A helical minibinder against a bacterial response regulator domain

The starting design is a minibinder of 67 residues that lays two helices against its target, a bacterial response regulatory domain-containing protein.

Target sequence: MNGRRILVVDDNQDAALTLALVLELEGHDVRVSHSGEEAVLQASTFRPDIIFMDIALPNIDGWQAAREIRSRPWGRDITILALSGYSAPEDRQRSAEAGMDGHLVKPIDPLDLVRIIPH

Starting design: LSRDAIRRFRYRVRRAVEKRAEVTRMIEDGDDPGDTAHAARNLGDFLVYLGRLAELMARIMREEAAQ

All structures and binding outcomes described here come from computation, and none has been measured.

The binder's second helix supplies most of the interface. Its F46, Y49, L50, L53 and L56 cover a largely nonpolar stretch of target helix running from A15 to L25, while its N42 hydrogen-bonds to target N12 through a backbone contact. From the first helix, R8, R12 and R15 reach the target's acidic E24 and D14. Each variant below is compared with the parent sequence, the best design up to that point. Edited positions always belong to the binder.

The first variant combines R41→L, D45→L and Y49→R. In the parent, R41 grazes target G85 and K106, D45 forms a salt bridge with K106, and Y49 rests against target A15, T18, L19 and P110. Predicted affinity falls steeply, and the variant cannot be placed reliably on the target. Putting a charge where an aromatic ring covered nonpolar surface is a plausible cause, though the edits cannot be separated.

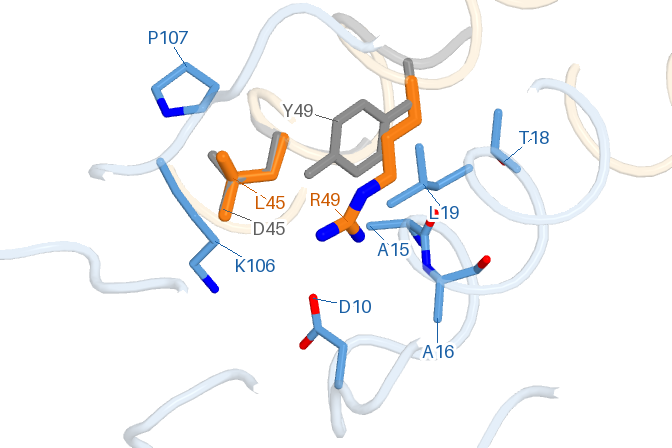
Y49→R and D45→L, overlaid on the parent's pose, with old side chains in gray, new ones in orange and target residues, including T18, L19 and K106, in blue. These views use one predicted model apiece and draw its polar contacts as dashes; the description keeps to bonds found in a majority of the models.

The next variant carries R8→M, D45→Q and L50→N. R8 lies along target L21 and pairs with E24, D45 pairs with target K106, and L50 touches target T18. The set is predicted to impair binding severely, leaving no dependable binding mode. Salt bridges are given up and a leucine turns polar in the same step, so the blame is unassigned.

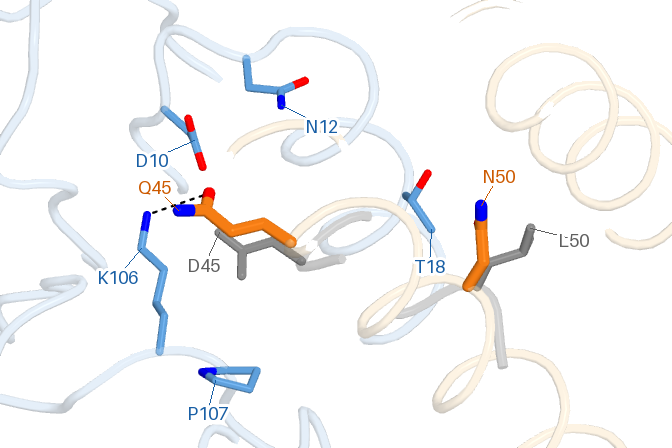
D45→Q and L50→N near target T18, K106 and P107.

L50→F, L53→E and R59→H alter residues that contact, respectively, target T18, the target's T18, L21 and V22, and target E26. This variant is far inferior by the score, and its placement is uncertain. Glutamate at 53 is a likely liability, because burying a carboxylate against leucine and valine strips away its water without offering a partner.

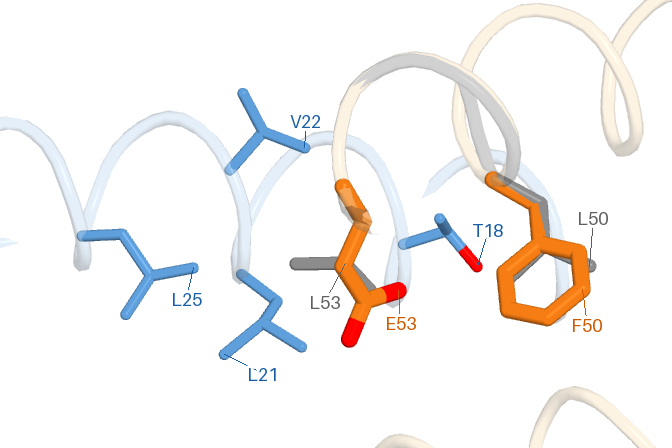
L53→E and L50→F beside target T18, L21, V22 and L25.

R41→M, D45→F and Y49→E replace the arginine near target G85, the aspartate paired with target K106 and the tyrosine spanning target A15, T18, L19 and P110. Predicted affinity is much lower. M41 makes no lasting contact, F45 meets target P107, and E49 keeps only P110. Binder N42 loses target N12, and binder F46 loses A15. New links from binder R12 and K19 to target D14 do not appear to compensate for the uncovered nonpolar surface.

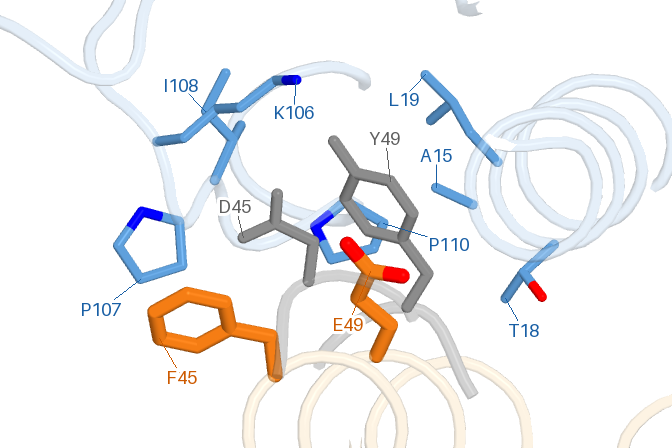
Y49→E and D45→F with target A15, T18, L19, P107 and P110.

R12→M removes a salt bridge to target D14 from a side chain that also leans on target L17 and T18. Predicted affinity is essentially unchanged. Methionine retains the contact with L17, which suggests that the charge at position 12 is dispensable, perhaps because binder R15 also pairs with D14.

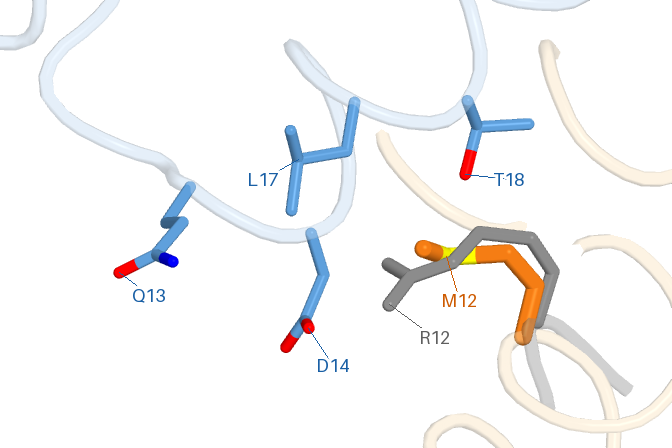
R12→M beside target D14, L17 and T18.

R12→I puts a shorter, branched side chain in place of the same arginine, with its contacts to target D14, L17 and T18. The variant is level with the parent by the score. Isoleucine touches T18, while binder L50 loses its own contact there. Again a nonpolar residue seems able to stand in for arginine.

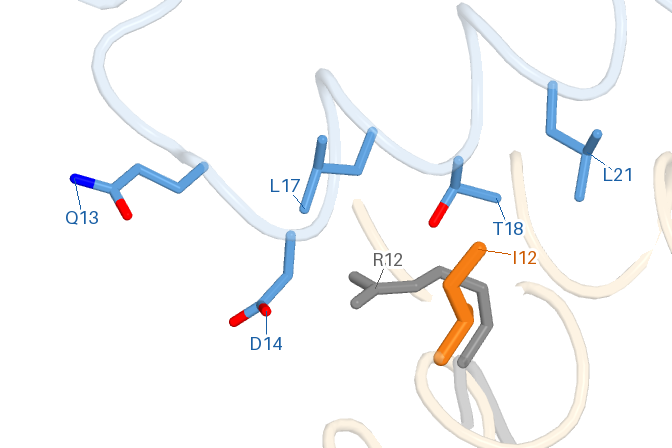
R12→I with target D14, L17, T18 and L21.

At one end of the interface, R59→N replaces the arginine that pairs with target E26. The edit is predicted to leave binding about as it was. Asparagine has no persistent contact with the target, so the salt bridge probably contributes little, as is common for ion pairs exposed to water.

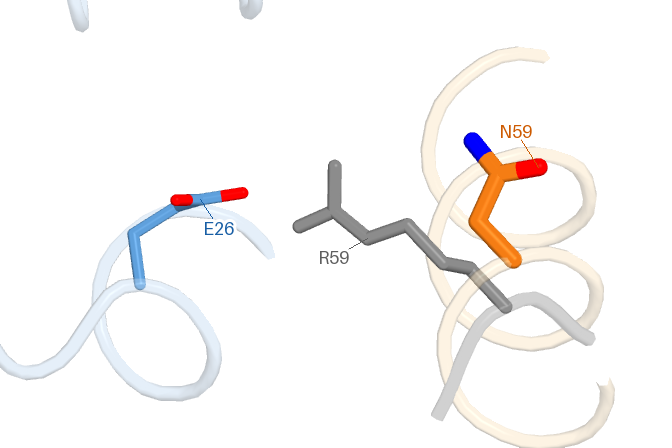
R59→N opposite target E26.

R8→H, R41→I and Y49→F come together in the following variant. The original residues meet target L21 and E24, the fringe at G85 and K106, and the patch around A15, T18, L19 and P110, respectively. Predicted affinity drops sharply, with no trustworthy arrangement of the complex. Phenylalanine lacks only the hydroxyl of tyrosine, but with the other edits present this does not show that the hydroxyl is needed.

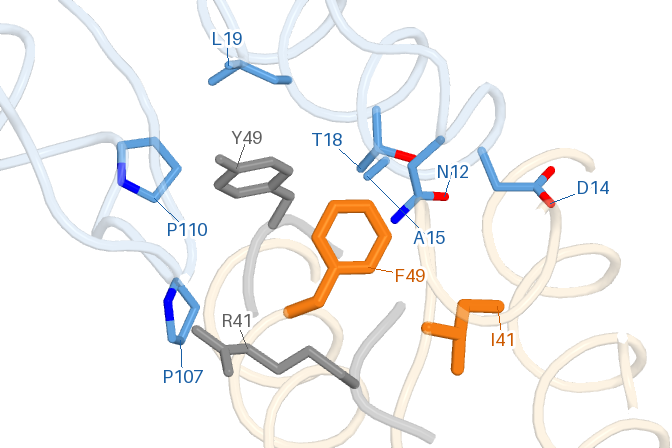
Y49→F and R41→I, overlaid on the parent's pose, near target N12, A15, T18, L19 and P110.

R12→N, R15→E and R59→S change both arginines paired with target D14 and the one paired with target E26. The result is greatly inferior by the score. N12 of the binder hydrogen-bonds to target T18, S59 has no steady partner, and E15 brings a negative charge close to D14. Since positions 12 and 59 tolerated other uncharged residues, that repulsion is the leading suspect, even though binder K19 now pairs with D14.

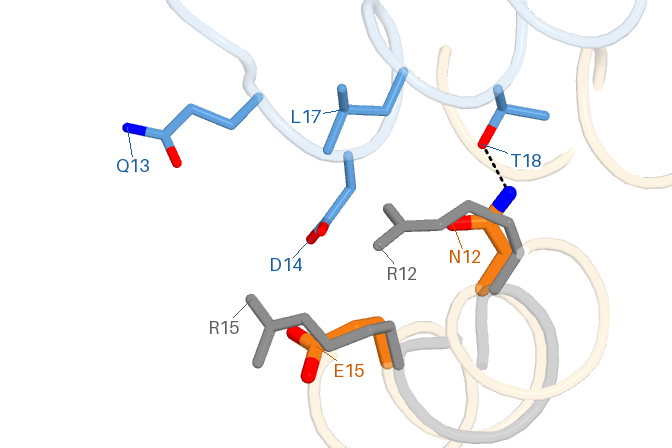
R12→N and R15→E facing target D14, L17 and T18.

Another variant joins A5→M, R8→V and L53→W. A5 lightly brushes target L21 and L25, R8 contacts L21 and E24, and L53 sits against target T18, L21 and V22. These edits are predicted to impair binding heavily, and no convincing complex emerges. Tryptophan may be too bulky for the leucine's place, although losing R8 could also matter.

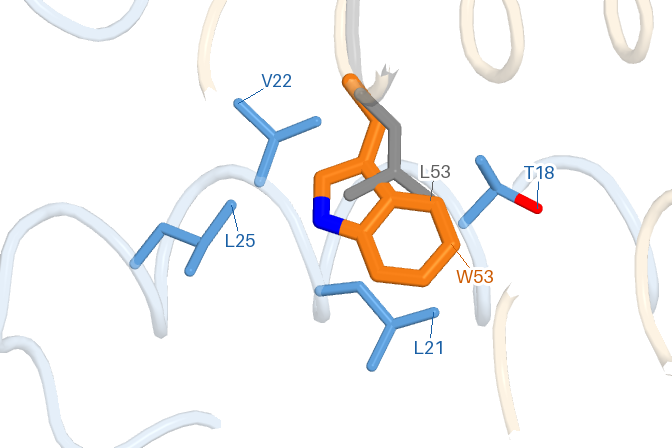
L53→W against target T18, L21, V22 and L25.

R15→K, Y49→E and L56→I involve the partner of target D14, the tyrosine over target A15, T18, L19 and P110, and the leucine on target V22, L25 and E26. Predicted affinity is far lower, and the binder's position is unresolved. The lysine and isoleucine edits are chemically conservative, so suspicion falls mainly on exchanging the ring at 49 for a carboxylate.

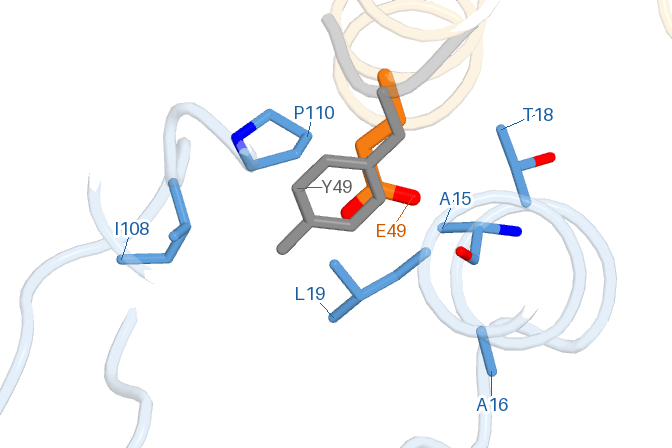
Y49→E near target A15, T18, L19 and P110.

The next combination is R12→F, A37→E and R52→H. R12 contacts target D14, L17 and T18, A37 makes no regular contact, and R52 lies against target P110 and forms a salt bridge with D109. Predicted affinity rises, and this variant becomes the parent sequence, carrying all three edits forward. F12 spreads across target L17, T18 and L21, H52 meets target V22 and P110, and E37 stays clear of the target. Binder Y49 gains a hydrogen bond to the backbone of target I108, binder I60 reaches target L25, and binder D45 loses its salt bridge to K106. Broader nonpolar coverage plausibly outweighs the lost ion pairs, but no single edit can be credited.

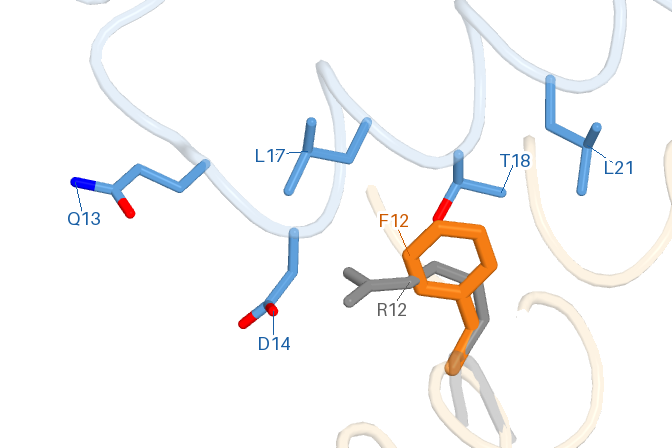
R12→F beside target D14, L17, T18 and L21.

In this parent, K19→E, F46→A and L53→I are made together. K19 skims target D14, F46 covers target D14, A15 and T18, and L53 adjoins T18, L21 and V22. By the score the variant is far inferior, and it finds no reliable placement. Removing the phenylalanine ring probably leaves a gap, while the new glutamate may repel D14 and isoleucine may fit less well than leucine.

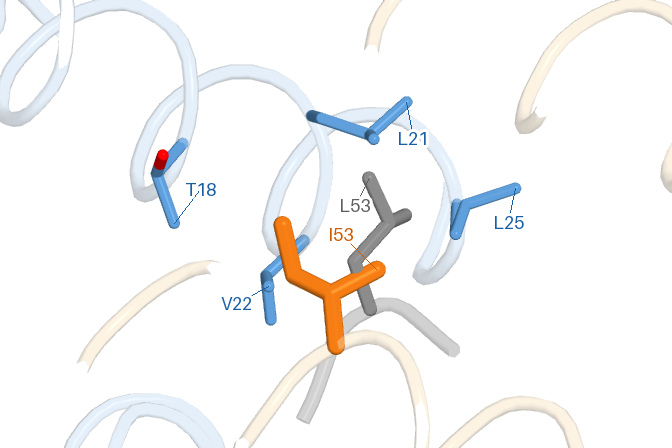
L53→I next to target T18, L21, V22 and L25.

Y49→Q is a single edit to the tyrosine, which now touches target A15, T18, L19, P107 and I108 and hydrogen-bonds to the I108 backbone. Predicted affinity falls a long way. Glutamine keeps that hydrogen bond and contacts T18, L19 and P110, but misses A15 and P107. Binder H52 also shifts from target V22 toward D109. The hydrogen bond alone is evidently insufficient, and the broad ring seems to be what this surface requires.

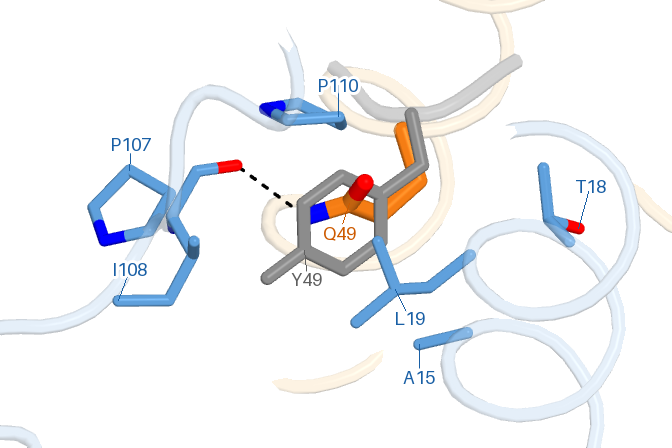
Y49→Q among target A15, T18, L19, P107 and I108.

D45→Q, taken alone, replaces an aspartate whose contact in this parent is target P107. The edit is predicted to improve binding and is kept in the parent sequence. Q45 rests against target P107 and I108 and hydrogen-bonds to the I108 backbone, while binder Y49 gives up its bond there and binder V48 leaves P107. The longer, neutral amide can donate a hydrogen bond, which probably suits this loop better than an unpaired carboxylate. The same edit appeared earlier alongside R8→M and L50→N, so a poor combination can contain an edit that helps in another setting.

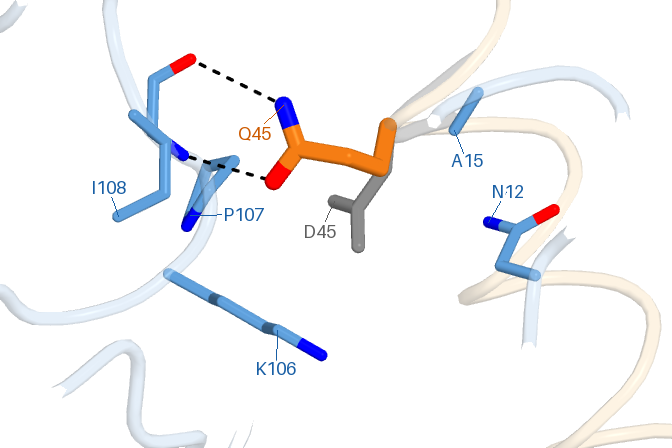
D45→Q at the target loop containing K106, P107 and I108.

Y49→H substitutes a smaller, more polar ring for the tyrosine, which in the current parent contacts target A15, T18, L19, I108 and P110. Predicted affinity is much lower. Histidine touches P110 and hydrogen-bonds to the I108 backbone, but no longer reaches A15, T18 or L19. Binder Q45 loses its hydrogen bond and binder N42 loses target N12, although binder K19 gains a salt bridge to D14. Aromatic character apparently needs the size to span from the target's loop to its helix.

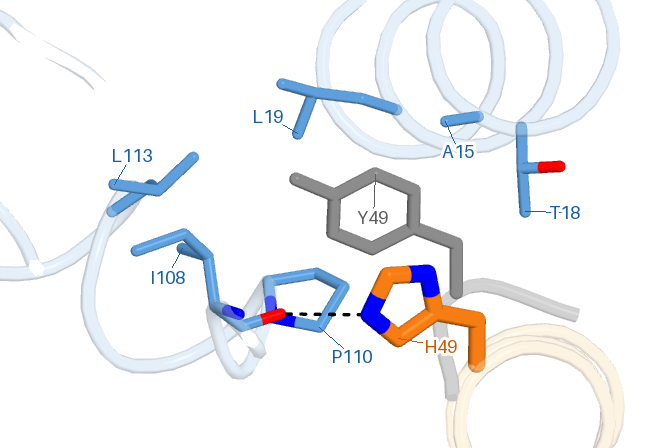
Y49→H with target A15, T18, L19, I108 and P110.

Q45→D, F46→H and V48→F alter the glutamine bonded to the backbone of target I108, the ring on target D14, A15 and T18, and a valine in slight contact with target I108 and P110. Together they are predicted to impair binding greatly. D45 keeps only P107, H46 stays by D14 and A15 and hydrogen-bonds to T18, and F48 meets target P107 and D109. Binder K19 gains links to target N12 and D14, while binder H52 loses V22. Undoing the glutamine likely explains part of the loss, and a more polar ring at 46 may add to it.

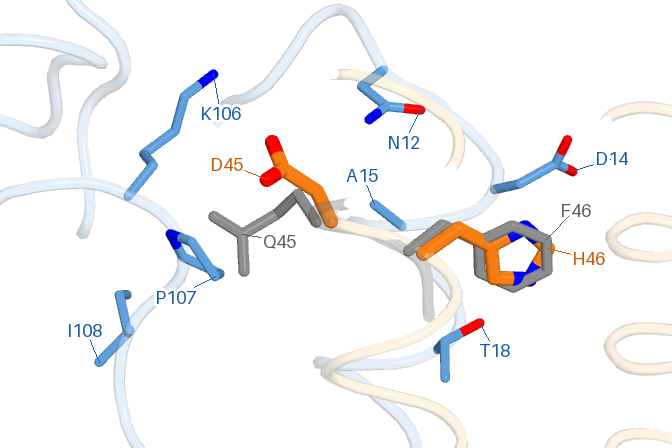
Q45→D and F46→H near target D14, A15, T18, P107 and I108.

R8→N shortens the side chain that runs along target L21 to a salt bridge with E24. The variant is inferior by the score. Asparagine only brushes L21 and forms no bond to E24. Arginine probably contributes through both its hydrocarbon stem and its charged tip, though this edit cannot distinguish the two.

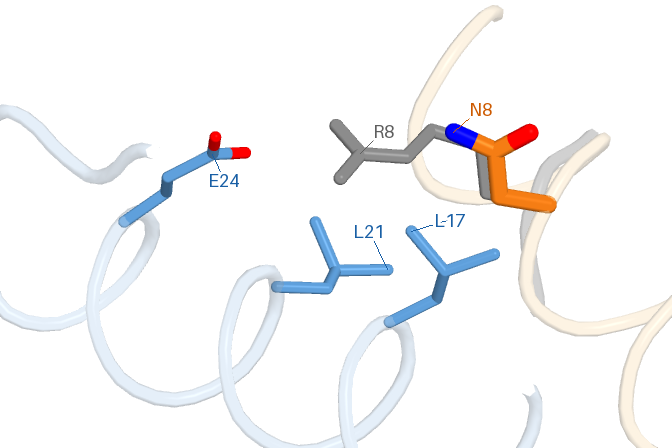
R8→N beside target L21 and E24.

L56→N places an amide where leucine lies against target V22, L25 and E26. Predicted affinity falls. Asparagine makes only faint contact with V22 and E26 and leaves L25 altogether. The two side chains are similar in size, so the likely cost is the loss of nonpolar packing.

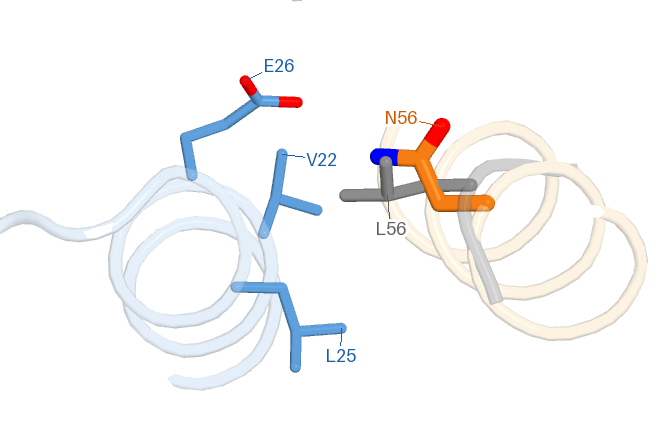
L56→N opposite target V22, L25 and E26.

The best design is therefore the one carrying R12→F, A37→E, D45→Q and R52→H. Its predicted affinity is far higher than that of the starting design, and its interface is modelled with confidence.

Final design: LSRDAIRRFRYFVRRAVEKRAEVTRMIEDGDDPGDTEHAARNLGQFLVYLGHLAELMARIMREEAAQ

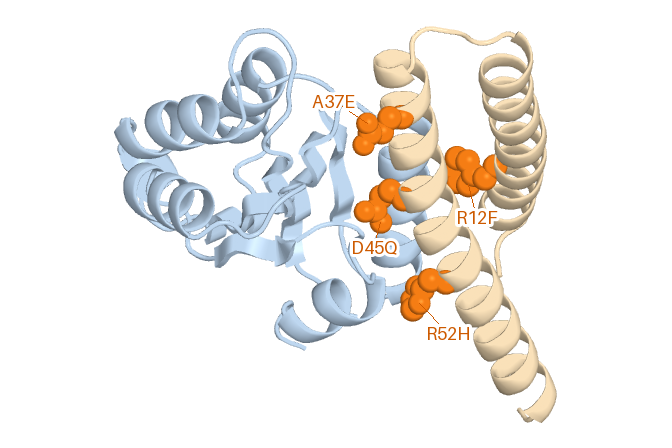
The final complex, with the target in pale blue, the binder in pale orange and the side chains changed from the start as orange spheres.

The predictions favor a binder that covers the target's helical face from A15 to L25 with large nonpolar side chains. Tyrosine at binder position 49 has the clearest support, bridging target A15, T18 and L19 to I108 and P110 in a way that neither glutamine nor histidine reproduces. Leucine at 56 is preferred to asparagine over target V22 and L25. F46, L50 and L53 complete this surface and are best retained, although they were changed only in combinations. F12 and H52 extend the coverage, with their benefit seen only jointly and alongside E37.

Around that core, the predictions favor glutamine at 45 for the backbone of target I108, a long basic side chain at 8 for target L21 and E24, and, less certainly, arginine at 15 for target D14. The charges at binder positions 12 and 59 appear expendable. They argue against small or polar replacements at 49 and 56 and, on the weaker evidence of combined edits, against charge or excess bulk at 53, a lost ring at 46, and acidic side chains facing target D14.